# Side-chain changes in a minibinder against an Arsenicicoccus superoxide dismutase family protein

The binder covers a surface made mostly of loops, together with one strand, on a superoxide dismutase family protein from Arsenicicoccus. Aromatic and aliphatic side chains lie there among exposed backbone groups and a few charges. All structures and binding effects described here are computed, not measured.

Target sequence: MLSTRLSASLAGLAAVALGGIGPAAAGADTDSHADSRDHGRGRTVHAQLVDRTGAAVGRVTVSSRRGVAQVELRASHLTPGWHGFHLHSVGRCEGDFTSAGSHLNPDGAQHPDHAGDLPQMLVRQDGRATLSFATDRFTAAWLLDQDGSAFIVHSSPDNYANIPTRYAPNGPDQATRSTGDAGTRQACGVVRRR

Starting binder, 81 residues: SKKELFKKIVKQFQEILIEYIKNLNENKPSSSVKRIDPKYLKAQEDQIEEFLEDEGLEDDPEVQKLFEKFKKALKKFLKKI

The binder's helix 1 runs past target Q125, W82, Y160 and N162. A loop leads to helix 2, which follows target residues 118–124 and the strand at 130–135. Each variant changes the binder and is compared with the reference, the best design so far.

## Q12F, F13L and E55S

This variant is less likely to bind, by the model, and is dropped. In helix 1, F12 and L13 both lie against target W82, and F12 also reaches P157. However, S55 in helix 2 gives up the glutamate's hydrogen bond to the target Q125 backbone, and the binder shifts. The added nonpolar contact may not repay the polar loss.

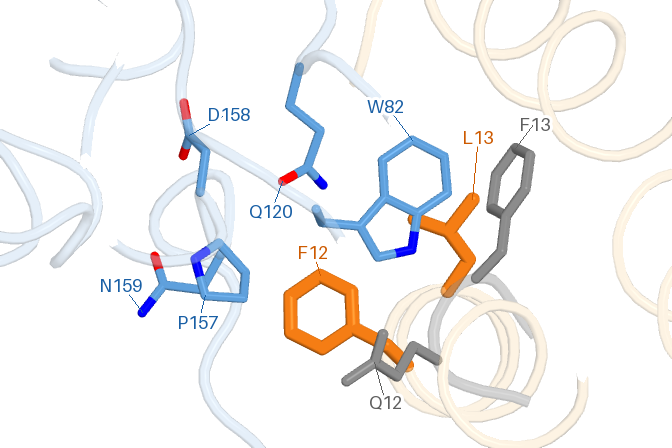
Q12F and F13L near target W82 and P157, with old side chains gray, new ones orange and target residues blue. These views use one predicted model apiece and draw its polar contacts as dashes; the description keeps to bonds found in a majority of the models.

## I9Y, Q12Y and Y20T

The model makes binding far less likely, so the reference stands. Y9 stays on target W82 and L122, but Y12 leaves W82 to hydrogen-bond with the D158 and N159 backbone. T20 replaces packing on target N162 with a hydrogen bond, while binder N23 loses its own. Two bulky rings may be displacing helix 1.

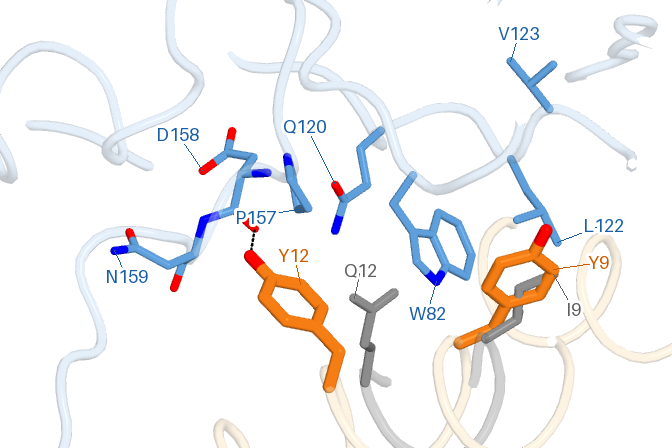
I9Y and Q12Y near target W82, L122 and N159.

## L5T and Q47W

Predicted binding becomes far less likely, and the pair is discarded. No reliable pose emerges. L5 in helix 1 had covered target P80 and Q125, while Q47 in helix 2 had hydrogen-bonded to the target backbone at Q120 and L122. Tryptophan cannot reproduce that amide's pairing, and threonine offers less nonpolar surface than leucine.

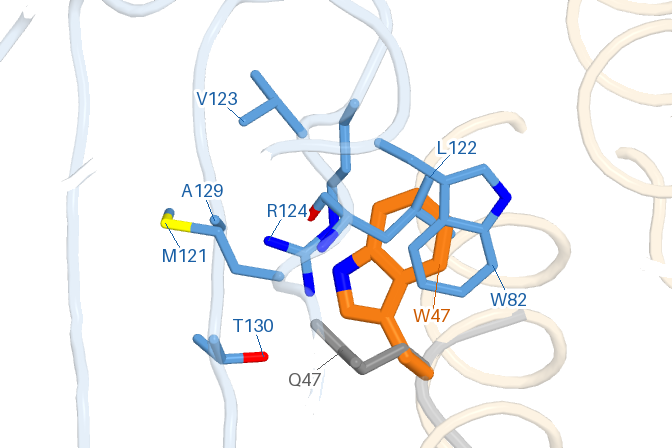
Q47W overlaid on the earlier pose, near target M121 and L122.

## K2A and K42Y

By the model, this variant is more likely to bind, and it becomes the reference. K2 only grazed target Q125; in a shifted pose, A2 hydrogen-bonds to it through the backbone. A shorter side chain may let the start of helix 1 approach more closely. Position 42 has no lasting target contact before or after.

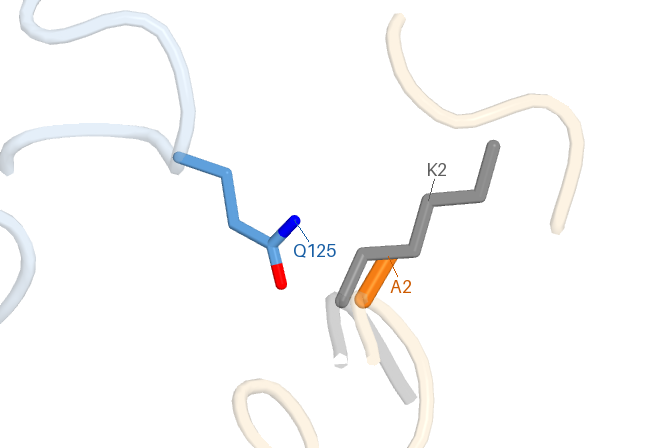
K2A beside target Q125.

## S32Q, Q47L and E50W

These changes leave the design far less likely to bind in the model and are rejected. The binder cannot be placed with confidence. Loop residue S32 had no stable contact, but L47 cannot make glutamine's bonds to the target backbone, and W50 removes the carboxylate that bonded to target T130. Losing these helix 2 anchors is a plausible cause.

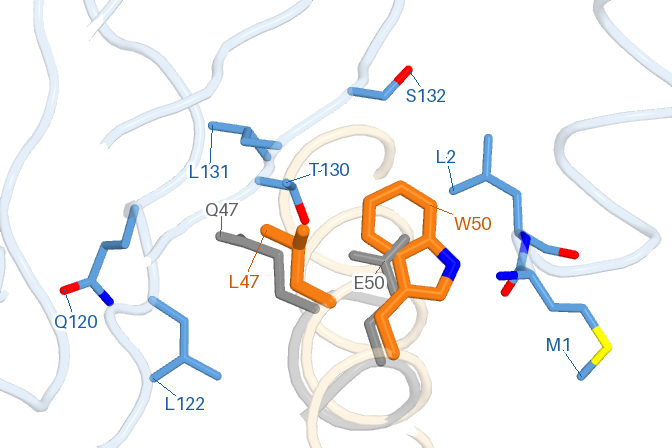
Q47L and E50W overlaid on the earlier pose, near target Q120, L122 and T130.

## E26Y and Y40R

The computed chance of binding falls steeply, and neither change is kept. Y26 in helix 1 loses the glutamate's hydrogen bond to target T165. In helix 2, R40 abandons the tyrosine's contacts with target F133 and T135 and bonds to the P112 and L118 backbone. The pose moves, and either change could be responsible.

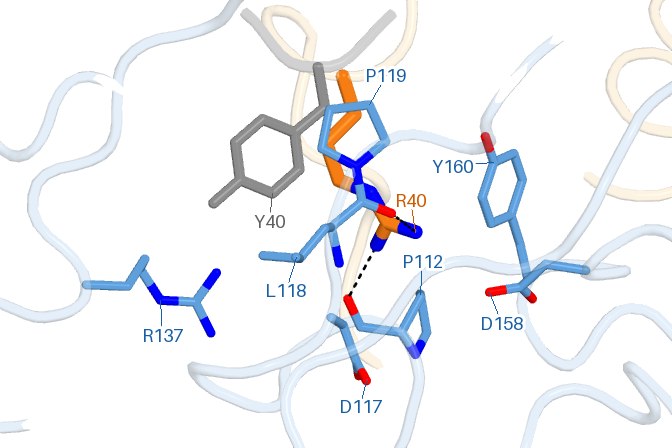
Y40R near target P112, L118 and P119.

## I16L and E49R

The model rates this variant less likely to bind, leaving the reference in place. L16 in helix 1 rests on target N159, Y160 and N162, where isoleucine made only glancing contact. Position 49 stays off the target, and binder Q44 loses its bond to the target Q120 backbone. Closer packing does not by itself ensure a gain.

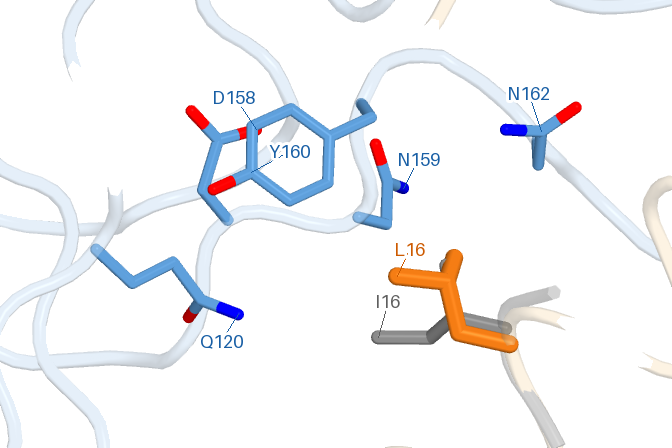
I16L near target N159, Y160 and N162.

## D54R and E58P

Binding is far less likely, by the model, and the variant is set aside. It yields no dependable pose. D54 in helix 2 had formed a salt bridge with target R124, so arginine would substitute repulsion for attraction. Proline may also constrain the loop at position 58, which had no persistent target contact.

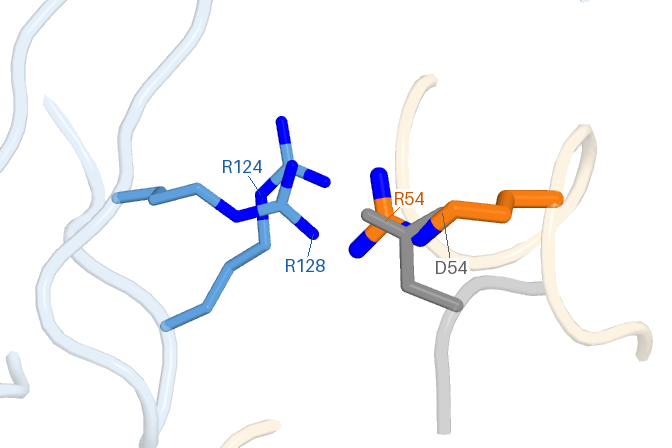
D54R overlaid on the earlier pose, near target R124 and R128.

## Y20L, I36L and Y40L

This trio lowers the modelled likelihood of binding and is not retained. L20 only brushes target N162, and loop residue 36 moves from target Y160 to P112. L40 keeps P119 but loses the tyrosine's other target contacts, including the T135 hydrogen bond. The thinner interface may explain the decline.

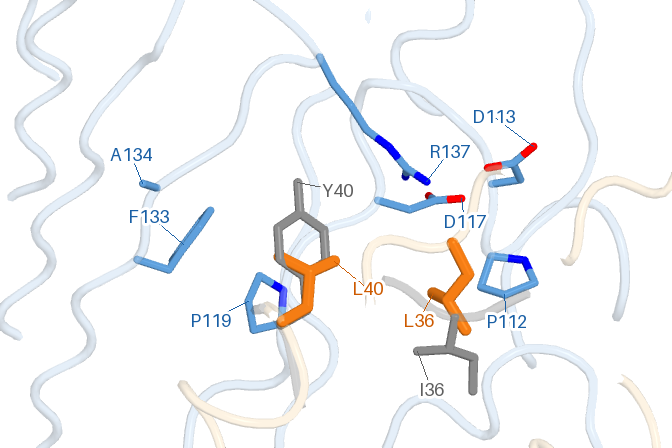
Y40L and I36L near target P112, P119 and F133.

## Y42F and E53Y

The variant is predicted to be less likely to bind and is dropped. Neither helix 2 position holds a steady target contact before or after. Binder Q44 loses its hold on target Q120, but the contacts offer no direct explanation.

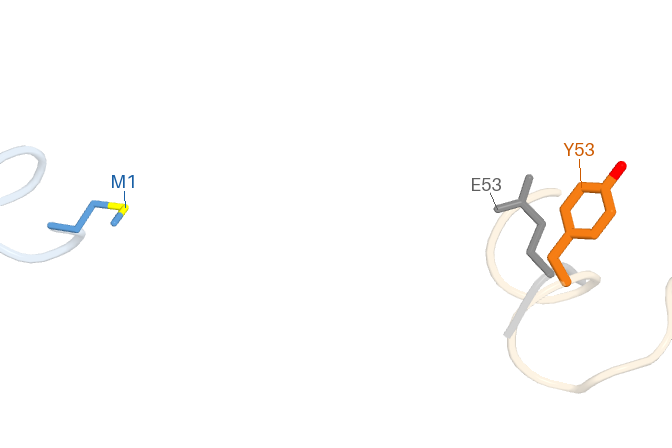
E53Y with target M1.

## E19Y and E49D

In the model, binding becomes much less likely, so the reference is unchanged. E19 in helix 1 had rested on target P164 and formed a salt bridge with R166; tyrosine gives up both to lie against N162. D49 remains clear of the target. The lost charge pair may contribute, and binder Q44 again releases target Q120.

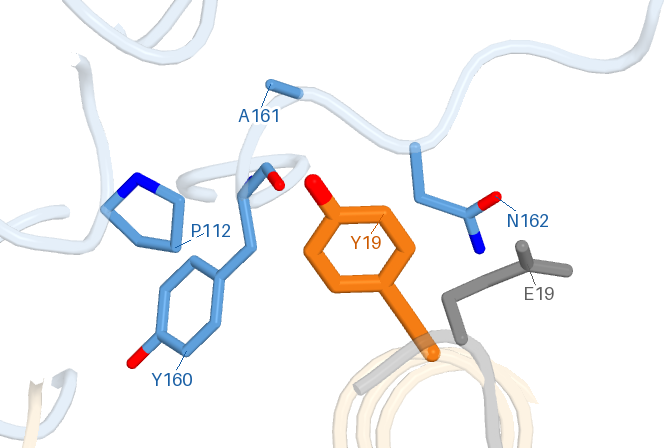
E19Y near target Y160 and N162, with the old binder overlaid on the new pose.

## L5Y and Y40N

The model finds this variant more likely to bind, and both changes carry forward. Where leucine touched target Q125, Y5 also covers P80 and R124 and hydrogen-bonds to the G81 and V123 backbone. N40 gives up target F133 and T135 but keeps L118 and P119 and bonds to the D117 backbone. Both side chains seem suited to loops with exposed backbone, although their contributions cannot be separated.

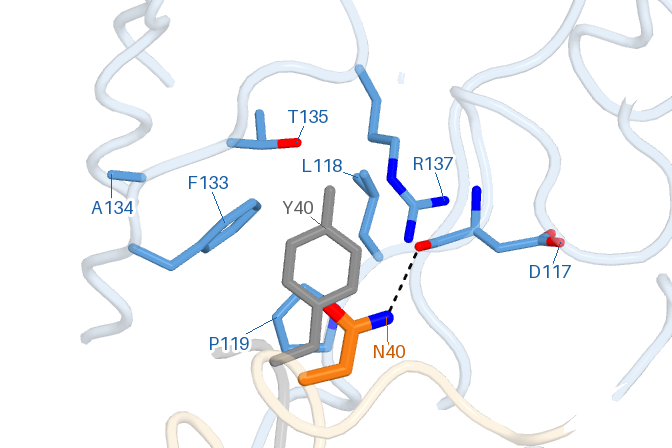
Y40N near target D117, L118 and P119.

## I9V, F13M and Y20L

Binding is more likely, by the model, and this variant becomes the reference. V9 preserves contact with target W82 and L122, M13 stays on W82, and L20 adds N162 to its Y160 contact. The binder shifts, bringing its R35 onto target D113 and its K39 onto A134, though its D37 nears the like-charged target D136. Smaller side chains may seat helix 1 better. Y20L also appeared in a rejected variant, so its value may depend on context.

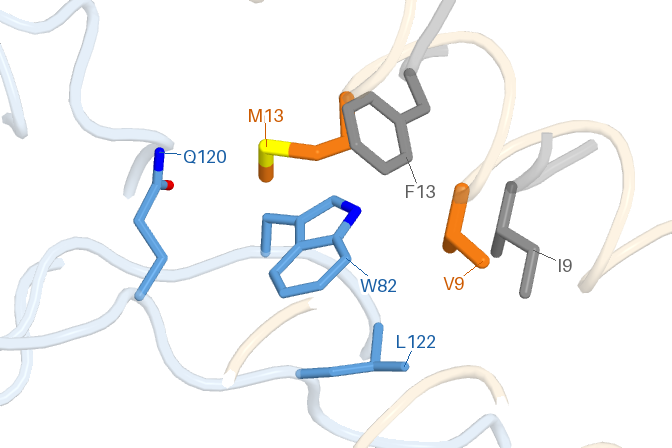
I9V and F13M near target W82 and L122.

## N23T, K39R and L52F

The predicted likelihood of binding is about the same, and the reference stays. T23 keeps the contacts with target N162. R39 trades target A134 for T135 and a salt bridge with D136, while F52 makes no regular contact. The new bridge brings no evident net benefit.

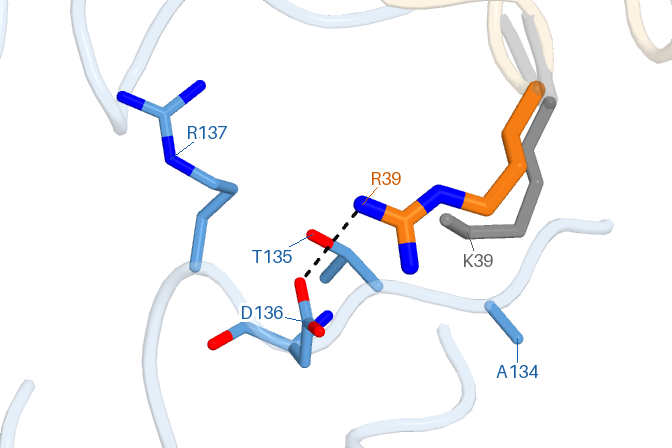
K39R near target T135 and D136.

## R35L and F51E

This variant is far less likely to bind, according to the model, and is discarded. No trustworthy pose is found. L35 in the loop cannot form arginine's salt bridge with target D113, and E51 removes the helix 2 ring that lay against target R124. Glutamate might pair with that arginine, but the potential pairing does not rescue the variant.

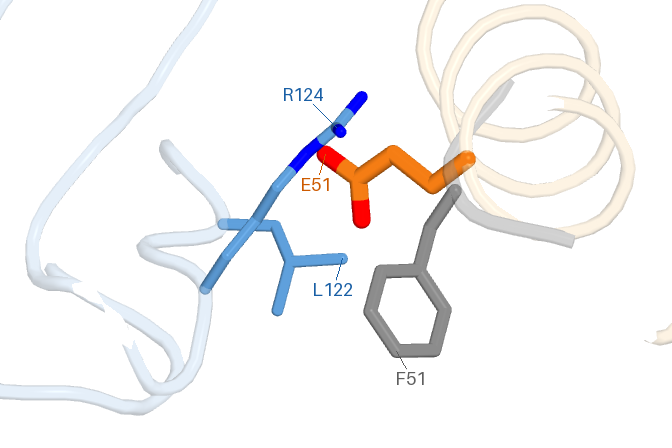
F51E overlaid on the earlier pose, near target L122 and R124.

## E19D and N23T

The model sees little difference in the chance of binding, so neither change is adopted. D19 retains a backbone hydrogen bond with target N162, and T23 also bonds to that residue. Conservative polar replacements appear tolerable here.

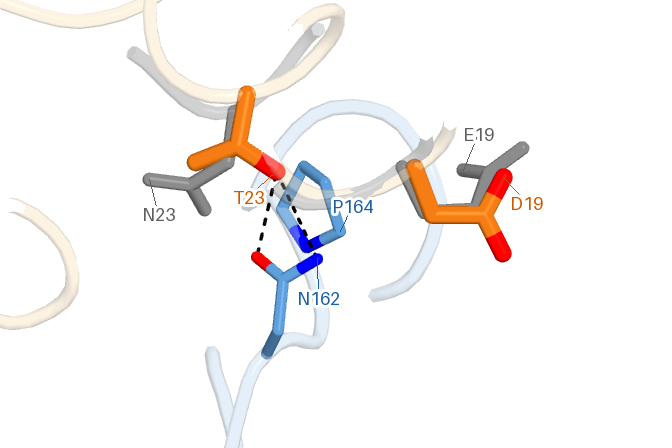
E19D and N23T near target N162 and P164.

## Q44V and E53I

Binding is about as likely as before, by the model, and the reference holds. V44 keeps target W82 but loses P119 and the hydrogen bonds to Q120 and Y160. I53 only skims target S3. Those bonds therefore look dispensable here, cautioning against blaming earlier declines on the loss of Q44's contacts.

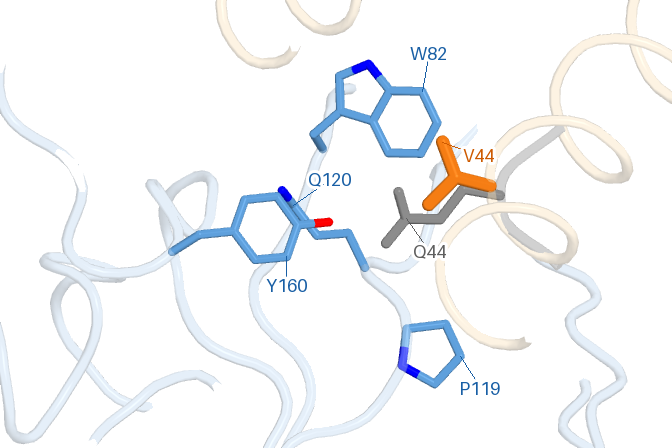
Q44V near target W82, Q120 and Y160.

## The resulting design

The best design carries K2A, L5Y, I9V, F13M, Y20L, Y40N and K42Y. By the model, it is far more likely to bind than the starting binder, and its interface is confidently predicted.

Final sequence: SAKEYFKKVVKQMQEILIELIKNLNENKPSSSVKRIDPKNLYAQEDQIEEFLEDEGLEDDPEVQKLFEKFKKALKKFLKKI

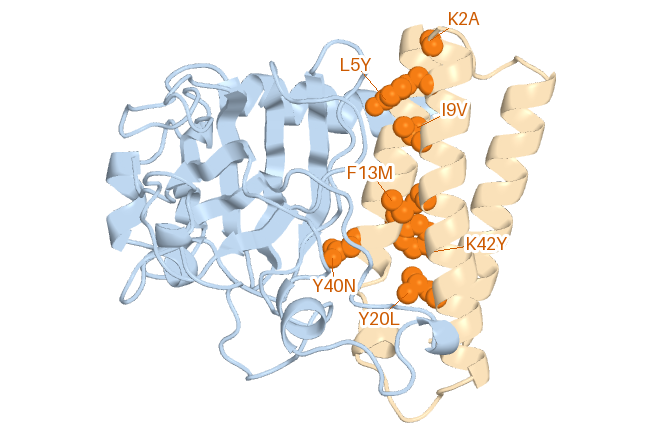
The final complex, with the target pale blue, the binder pale orange and side chains that differ from the start as orange spheres.

## What the predictions favor

The predictions favor moderately sized nonpolar side chains on target W82, L122 and Y160, supplied by binder V9, M13, I16, L20 and I48. They also favor residues that both pack and hydrogen-bond to the target's loop backbone: tyrosine at binder position 5, asparagine at 40 and glutamine at 47. Binder F51 and D54 give target R124 a ring and an opposite charge, while binder R35 pairs with target D113 and E50 bonds to T130. Binder position 23 accepts either small polar residue tested, and 44 tolerates valine.

Changes to avoid include aromatics at binder positions 12 and 19, nonpolar replacements for Q47, a positive charge facing target R124, and the joint loss of R35 and F51. Because every variant combines changes, these preferences for individual positions remain inferences.